# Tuning a nanobody against a RelE/ParE family toxin

The surface this nanobody covers is part helix and part strand. The helices offer a mix of charged, polar and greasy side chains, and beside them a strand exposes its backbone for hydrogen bonding. It belongs to a type II toxin-antitoxin system RelE/ParE family toxin from Robertmurraya. Every structure and binding outcome here comes from computer prediction, with nothing measured at the bench.

Target sequence: MEKILKQTEKKNKHLYSELIKKRQEIVNDPLIGTKLKGDLKEFRSLDFKFKGHELRICYAYYQEDNHVVFLYAGTRENFYDEVKRYVNR

Starting nanobody: QVQLVESGGGLVQAGGSLRLSCAASRSGFKMIHAGWYRQAPGKQRELVADITKDGITIYADSVKGRFTIARDNAKNTAYLQMNSLKPEDTAVYYCNALFGSGILFALWGQGTQVTVSS

Predicted complex (target, then binder):
């Protein structure tokens, strides 16, 4: 997710602003995202549309420490492959 | 582990000023974004101000022109200067910071009480 924030900040300020707003929504209410299933069941996804594109933010919420870890932001098409690559590193 | 340490809250008269600070406990974790949120009794927590690593700022409409968010990257610290305080600014103020060091994560501070007397 850090890479996509850096890229969108330079190339697409509107998408960058939307990603920041969604991040703020998640940190303010980490339960807003839907729990994933299967081998990704420890993670949540917040799905949203931006200018006709379906986007996802994948994150984990650790309630004991009240912190959020952001794994992925991008299109639905690449979502599972990218999250699994991140998890399996 | 990194923690956020908040300071600067307190009791102040209407029209007065306060400066809140939010410092990261470890220098190895850079703040990418820092923001201040507030929660008054019986209300939902709301964004007050946010500042990016490059100094881009966002403010809630209710505080524009009165509050200023700033950061000192050398000290890994964010500040909220609150001027022209009103009784409706009374709330617990929370710092939330986004950190990046291969992994992107966000943490909350403990909260600091700001009370503005009429």
């Amino acid at each position: 997710m850090e890479k996509i924030l850096k890229q969108t900040e330079k190339k697409n300020k509107h998408l960058y602003s939307e990603l920041i707003k969604k991040r703020q929504e998640i940190v303010n209410d980490p339960l807003i995202g839907t729990k994933l299933k299967g081998d990704l069941k420890e993670f949540r996804s917040l799905d949203f549309k931006f200018k006709g594109h379906e986007l996802r933010i994948c994150y984990a919420y650790y309630q004991e420490d009240n912190h959020v870890v952001f794994l992925y932001a991008g299109t639905r098409e690449n979502f599972y492959d990218e999250v699994k690559r991140y998890v399996n590193r | 582990q990194v923690q956020l340490v908040e300071s600067g809250g307190g009791l102040v008269q209407a029209g007065g000023s306060l400066r809140l600070s939010c410092a990261a406990s470890r220098s190895g974790f850079k703040m990418i974004h820092a923001g201040w949120y507030r929660q008054a009794p019986g209300k939902q927590r709301e964004l007050v101000a946010d500042i990016t690593k490059d100094g881009i700022t966002i403010y809630a409409d209710s505080v524009k022109g009165r509050f200023t968010i700033a950061r000192d990257n050398a000290k890994n610290t964010a500040y909220l200067q609150m001027n022209s305080l009103k009784p409706e600014d009374t709330a617990v103020y929370y710092c939330n910071a986004l950190f990046g060091s291969g992994i992107l994560f966000a943490l909350w501070g403990q909260g600091t009480q700001v009370t503005v007397s009429s």

Numbering runs sequentially along each chain, without an antibody numbering scheme. At the start, CDR1 and CDR2 face the target's helical surface around Glu9, Tyr16, Ile20 and Arg23, while CDR3 runs along the strand from His67 to Phe70. Each round mutates the best design so far, the incumbent, and is judged against it. Mutations are always in the binder.

## Round 1: L104F and A106N

Both positions are in CDR3. Leu104 rests against the target's Met1, Glu2 and Phe70 and makes a backbone hydrogen bond with Phe70, while Ala106 pairs its backbone with target Val68.

The modelled interaction gets weaker, and the variant cannot be placed reliably. Larger side chains may disturb the strand pairing, though either mutation could be responsible.

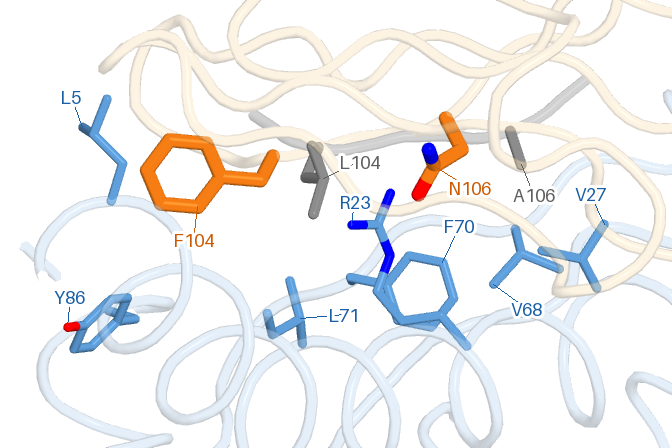
L104F and A106N near target Val68 and Phe70, with old side chains in gray, new ones in orange and target residues in blue. Each close-up shows one of several predicted models, with close polar atoms joined by dashes; a bond that most other predictions lack is treated as absent in the text.

## Round 2: I56Y and N96W

Ile56 in CDR2 only grazes the target's Glu9, and Asn96 in CDR3 lies against target Val27.

This pair weakens the modelled interaction and leaves the binding geometry uncertain. Both replacements are bulky aromatics, so crowding is plausible, particularly where Asn96 already meets the target.

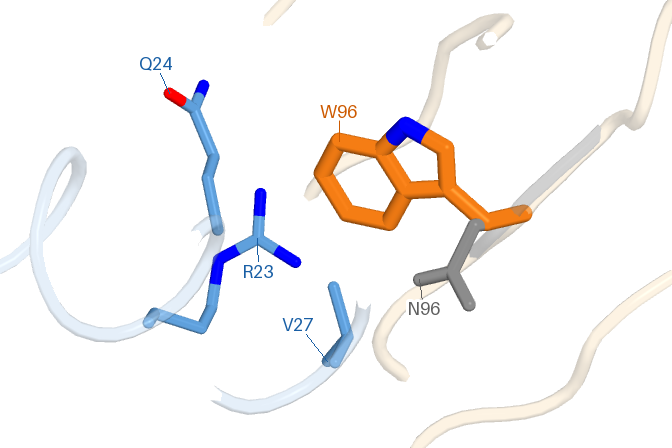
N96W by target Arg23, Gln24 and Val27, with the variant overlaid on the earlier pose.

## Round 3: A106D

Ala106 changes alone here. Its contact with the target's Val68 is a hydrogen bond between backbones.

With aspartate, the modelled interaction is weaker and no dependable pose emerges. A backbone contact can still be sensitive to the side chain: aspartate favors strands poorly, and its charge is costly to shield from water.

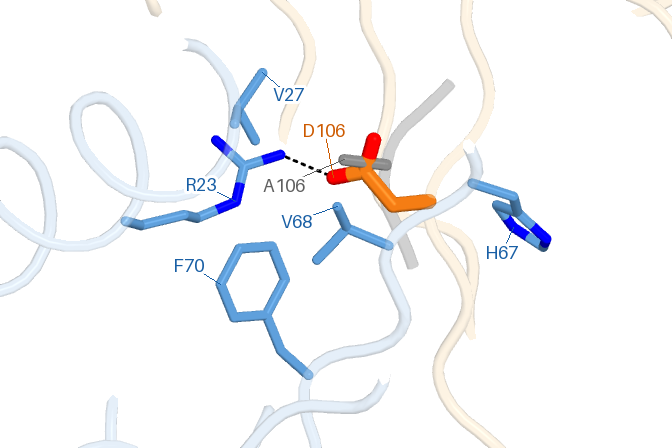
A106D near target Val27, Val68 and Phe70.

## Round 4: I103V and L104I

Ile103 in CDR3 brushes the target's Val69 and Tyr86. Its neighbor Leu104 contacts target Met1, Glu2 and Phe70.

The result is a weaker modelled interaction, with the placement in doubt. Both swaps stay hydrophobic, so shape may matter here. Valine is shorter than isoleucine, and isoleucine branches closer to the backbone than leucine does.

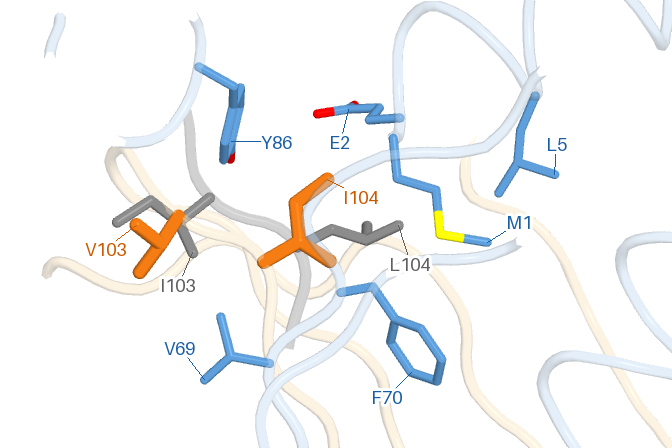
I103V and L104I with target Glu2, Val69, Phe70 and Tyr86.

## Round 5: I32T and I103L

Ile32 in CDR1 sits at the fringe of the target's Glu2, and Ile103 is in similarly light contact with target Val69 and Tyr86.

The modelled interaction weakens, and the pose is too uncertain to read. Such marginal contacts do not explain the loss.

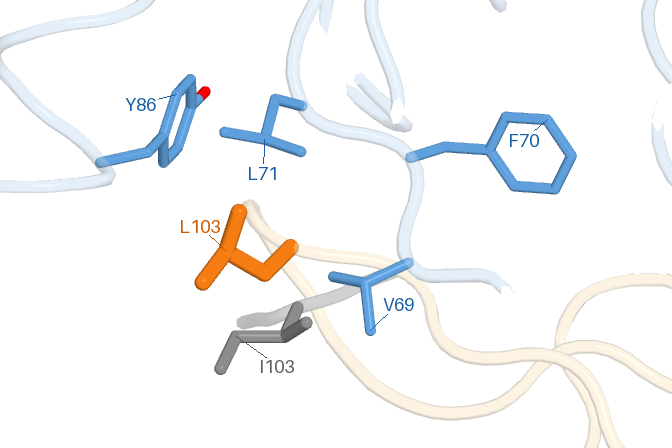
I103L beside target Val69 and Tyr86.

## Round 6: D54S and I56L

In CDR2, Asp54 holds a negative charge close to the target's Glu9, which is also negative. Ile56 just reaches the same glutamate.

The modelled interaction gets stronger, and this variant becomes the incumbent. Ser54 hydrogen bonds to Glu9, while Leu56 lightly touches target Tyr16. Trading charge repulsion for a hydrogen bond is the likeliest reason, although the two mutations are not tested separately.

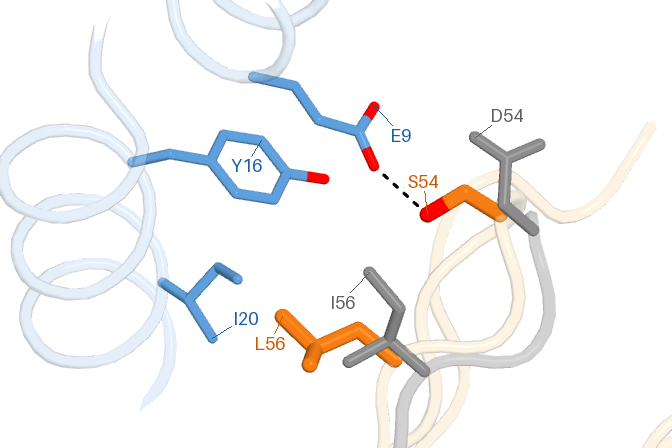
D54S and I56L with target Glu9, Tyr16 and Ile20.

## Round 7: L98G and A106D

Leu98 in CDR3 bridges the target's helix and strand by contacting Arg23 and Phe70. Ala106 pairs with target Val68.

Here the modelled interaction gets much weaker, with no trustworthy pose. A106D was already unfavorable in the starting design, and glycine probably adds to the cost by removing hydrophobic packing and loosening the loop.

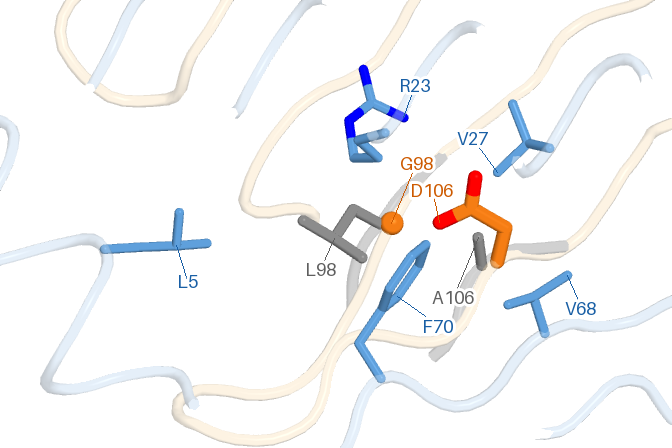
L98G and A106D near target Arg23, Val68 and Phe70, superimposed on the earlier pose.

## Round 8: H33Y

In the incumbent, His33 of CDR1 hydrogen bonds to the target's Tyr16 and nestles against both Tyr16 and Ile20.

Tyrosine makes the modelled interaction far weaker, and the complex is no longer predicted with confidence. The longer aromatic side chain may not fit this close to the helix.

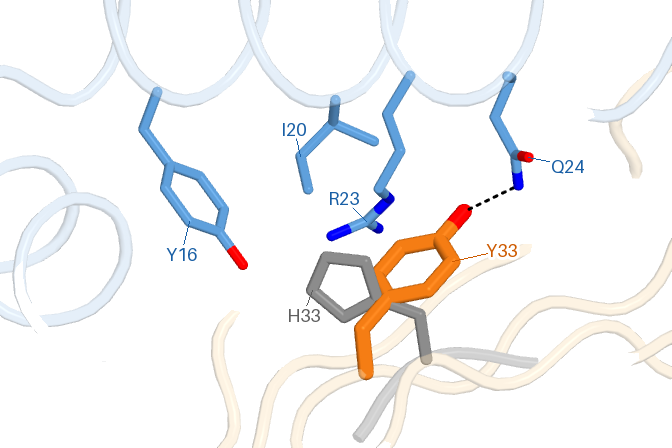
H33Y facing target Tyr16, Ile20 and Arg23.

## Round 9: L98I and G100L

Leu98 leans on the target's Arg23 and Phe70. Gly100, further along CDR3, hardly reaches target Glu2.

The modelled interaction weakens sharply, leaving no reliable contacts to inspect. Glycine can adopt backbone angles that leucine cannot, so the loop may be strained, and the altered branching at 98 may contribute too.

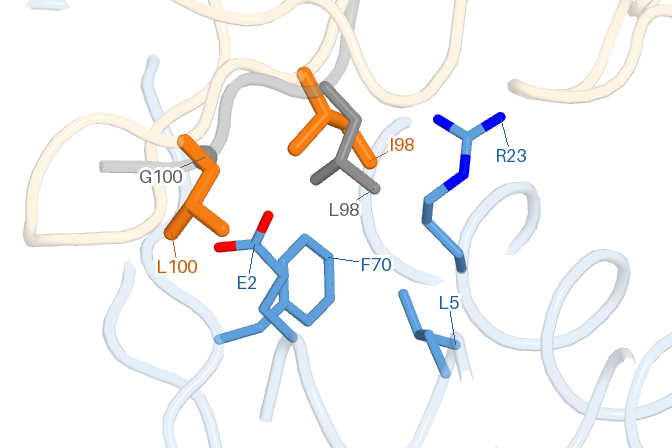
L98I and G100L near target Glu2, Arg23 and Phe70, laid over the earlier pose.

## Round 10: G100N and L104S

Gly100 skims the target's Glu2. Leu104 now contacts target Met1, Glu2, Leu5 and Phe70, and retains its backbone bond to Phe70.

A much weaker modelled interaction follows, without a clear binding position. Serine is too small and polar to replace leucine in a largely greasy patch, which could account for the loss, though Asn100 cannot be ruled out.

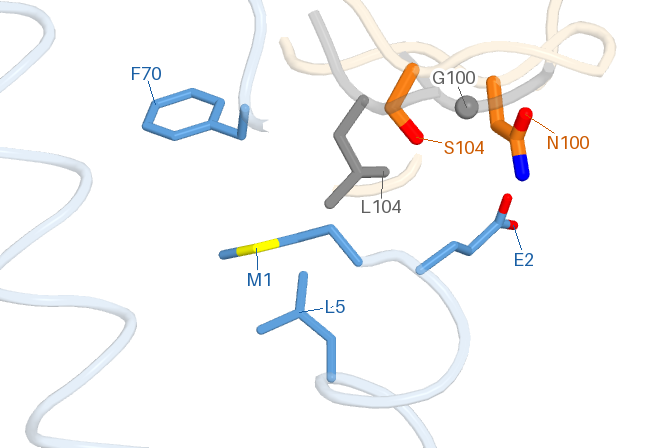
G100N and L104S with target Met1, Glu2, Leu5 and Phe70, shown on the earlier pose.

## Round 11: I58K and G100S

Ile58 in CDR2 makes glancing contact with the target's Ile20 and Gln24, as Gly100 does with target Glu2.

Together these leave the modelled interaction far weaker and the pose unresolved. Lysine brings positive charge toward a helix that already carries Lys21 and Arg23, and serine may restrict CDR3. Both explanations are tentative.

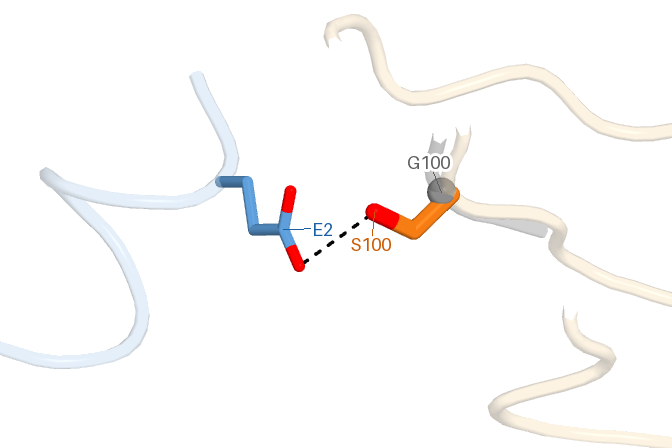
G100S near target Glu2.

## Round 12: L98I and G100A

This round revisits Leu98, against the target's Arg23 and Phe70, and Gly100, at the edge of target Glu2.

The modelled interaction is weaker, and the placement remains unreliable. The loss is smaller than in round 9, which differs only in having leucine at 100. That suggests alanine is easier to accommodate there.

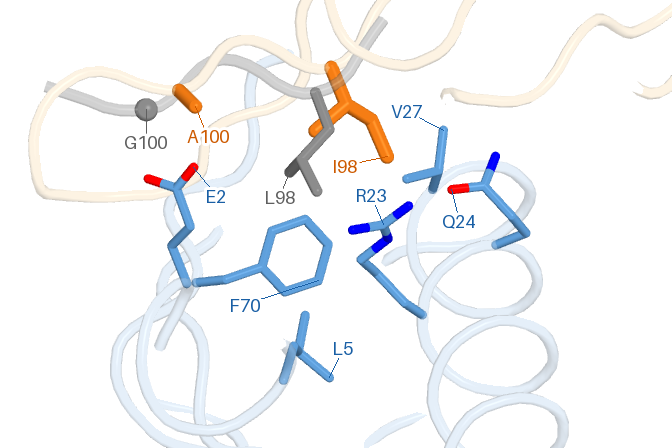
L98I and G100A with target Glu2, Arg23 and Phe70.

## Round 13: N96A

Asn96, near the base of CDR3, sits against the target's Val27.

Trimming it to alanine weakens the modelled interaction greatly, and no convincing pose remains. The lost packing seems modest for so large an effect, so the amide may also support the loop. With round 2, this hints at a preference for a medium-sized side chain.

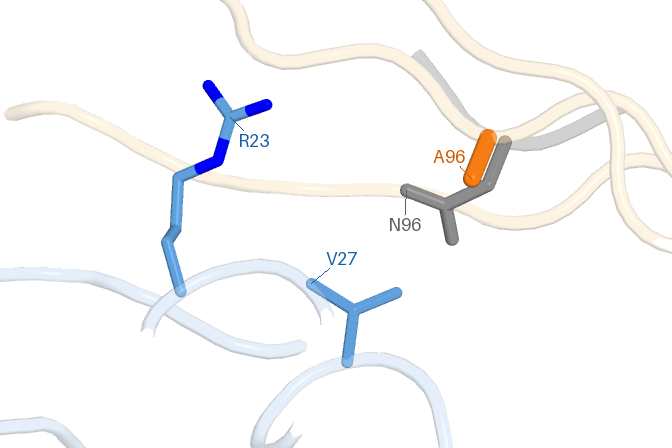
N96A near target Arg23 and Val27.

## Round 14: D50N and G100Q

Asp50 in CDR2 forms a salt bridge with the target's Arg23 and a hydrogen bond to target Gln24. Gly100 has only its faint contact with target Glu2.

The modelled interaction becomes much weaker, with an uncertain geometry. Asparagine keeps aspartate's shape but lacks the charge for a salt bridge. That is a likely cost, although the loss of Gly100 confounds it.

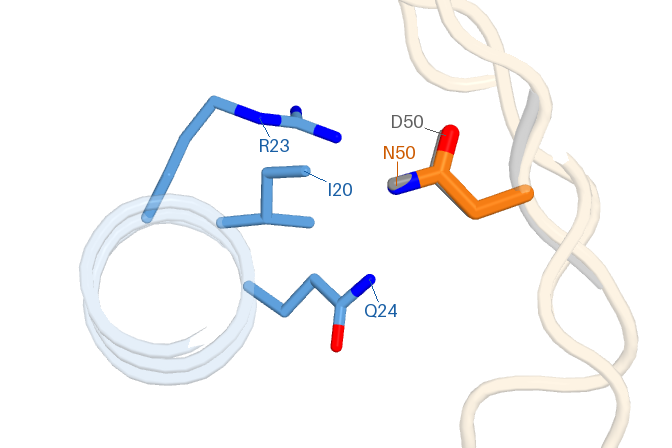
D50N by target Ile20, Arg23 and Gln24, overlaid on the earlier pose.

## Round 15: L98I

Leu98, which spans the target's Arg23 and Phe70, is now mutated by itself.

Isoleucine gives a weaker modelled interaction and no secure placement. The two side chains have the same size, so leucine's shape probably matters. This mutation could explain round 12 unaided, while the larger loss in round 9 points to an extra cost from Leu100.

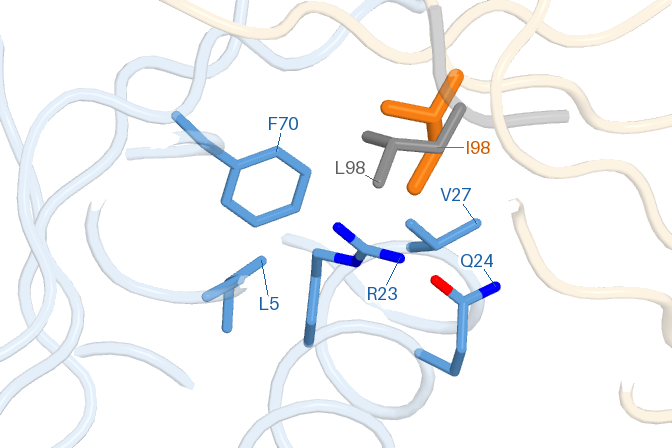
L98I with target Arg23, Val27 and Phe70.

## Round 16: H33D and S54P

His33 contacts the target's Ile20 and hydrogen bonds to target Tyr16. Ser54 hydrogen bonds to target Glu9.

The modelled interaction gets much stronger, making this the new incumbent. Asp33 touches Ile20 and forms a salt bridge with target Arg23, while Pro54 lies against Tyr16. The binder's Thr52, Leu56 and Ile58 gain packing on target Ile20, Ser17 and Lys21, respectively. Its Ile32 loses contact with target Glu2, and its Trp108 loses a hydrogen bond to the target's Val27 backbone.

The added salt bridge and a stiffer CDR2 could both help, and their shares cannot be separated. The Ser54 hydrogen bond is evidently dispensable here, suggesting that removing the negative charge was the main benefit in round 6.

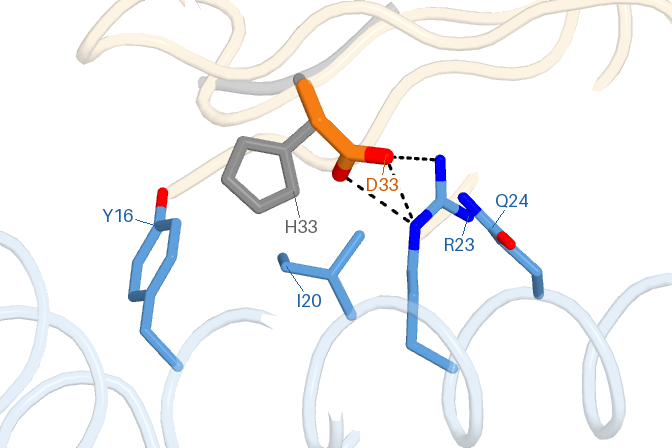
H33D with target Tyr16, Ile20 and Arg23.

## Round 17: D33Y and I103H

Asp33 pairs with the target's Arg23 and touches target Ile20. Ile103 lightly contacts target Glu2, Val69 and Tyr86.

These mutations make the modelled interaction far weaker and the pose unreliable. Tyrosine cannot keep the salt bridge and was also unfavorable alone in round 8, so it is the main suspect. His103 may add to the loss.

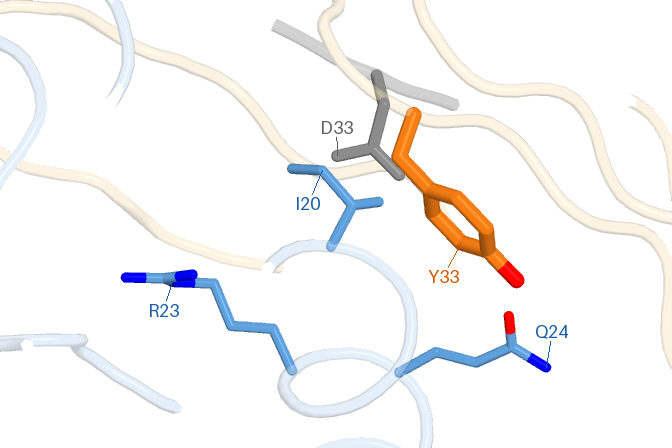
D33Y facing target Ile20, Arg23 and Gln24.

## Round 18: L104F and A106S

In this incumbent, Leu104 rests on the target's Met1 and Glu2 and pairs its backbone with Phe70. Ala106 does the same with target Val68.

The modelled interaction weakens, though the complex keeps a readable pose. Both backbone bonds survive, and Phe104 contacts Glu2 and Phe70 but not Met1.

Elsewhere, the binder's Asp33 shifts its packing from target Ile20 to Arg23, Thr52 hydrogen bonds to target Tyr16, and Pro54 reaches target Glu9. Leu56 and Ile58 lose their contacts with target Ser17 and Lys21. These exchanges do not clearly explain the outcome.

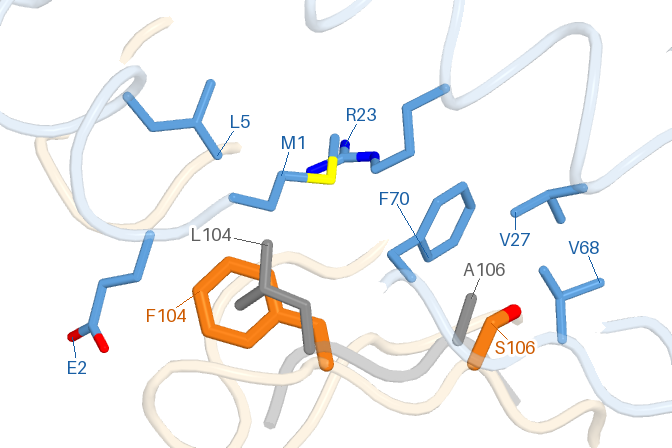
L104F and A106S with target Met1, Glu2, Val68 and Phe70.

## Round 19: I32R

Ile32 in CDR1 now only brushes the target's Leu5 and Tyr16.

Arginine makes the modelled interaction stronger, and the mutation is kept. Arg32 lies along target Glu2 and forms a salt bridge with it. The shifts around binder positions 33 to 58 seen in round 18 recur here. Since they accompany both a loss and a gain, the new charge pair is the more likely cause.

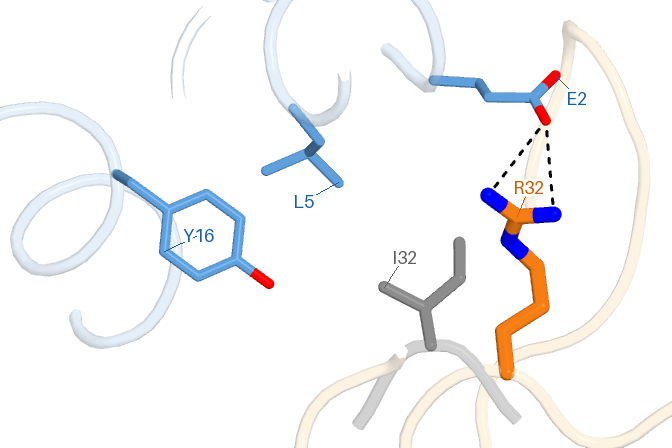
I32R with target Glu2, Leu5 and Tyr16.

## What this target wants from a binder

The best design comes from round 19 and carries I32R, H33D, D54P and I56L. Its modelled interaction is much stronger than the starting nanobody's, and its interface is predicted with confidence.

Final sequence: QVQLVESGGGLVQAGGSLRLSCAASRSGFKMRDAGWYRQAPGKQRELVADITKPGLTIYADSVKGRFTIARDNAKNTAYLQMNSLKPEDTAVYYCNALFGSGILFALWGQGTQVTVSS

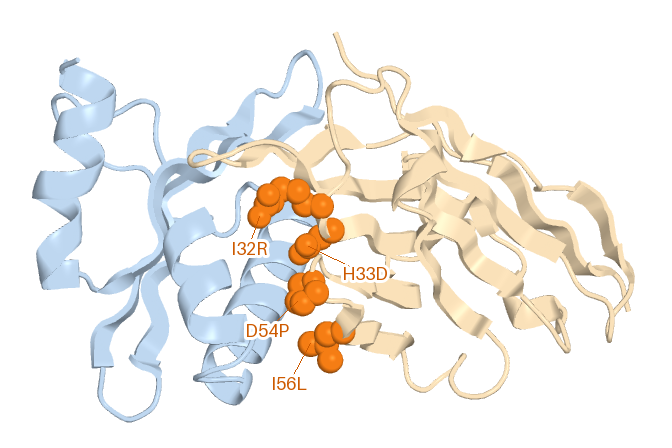
The final complex, with the target in pale blue, the binder in pale orange and side chains that differ from the start as orange spheres.

The predictions favor matching the charges on the target's helices. Target Arg23 takes acidic partners at binder positions 33 and 50, with Asp50 also hydrogen bonding to target Gln24. Target Glu2 suits a long, positive side chain at 32. Near target Glu9, position 54 does better uncharged, and the binder's Thr52, Pro54 and Leu56 together cover target Tyr16.

Along the strand, the predictions favor the original CDR3. Binder Leu104 and Ala106 pair their backbones with target Phe70 and Val68, while Ile103, Phe105 and Leu107 cover target Tyr86, Val69 and His67. Leu98 supplies hydrophobic packing against target Phe70, and Asn96 fits against target Val27. Gly100 also looks worth keeping, although it is never mutated alone. From the framework, Tyr37 and Arg45 meet target Asn28, Leu47 meets Gln24, and Trp108 meets Val27.

The clearest things to avoid, on these predictions, are tyrosine at 33, alanine at 96, isoleucine at 98 and aspartate at 106. Every variant with a CDR3 mutation gives a weaker modelled interaction, even when the swap is conservative, and all the predicted gains come from CDR1 and CDR2.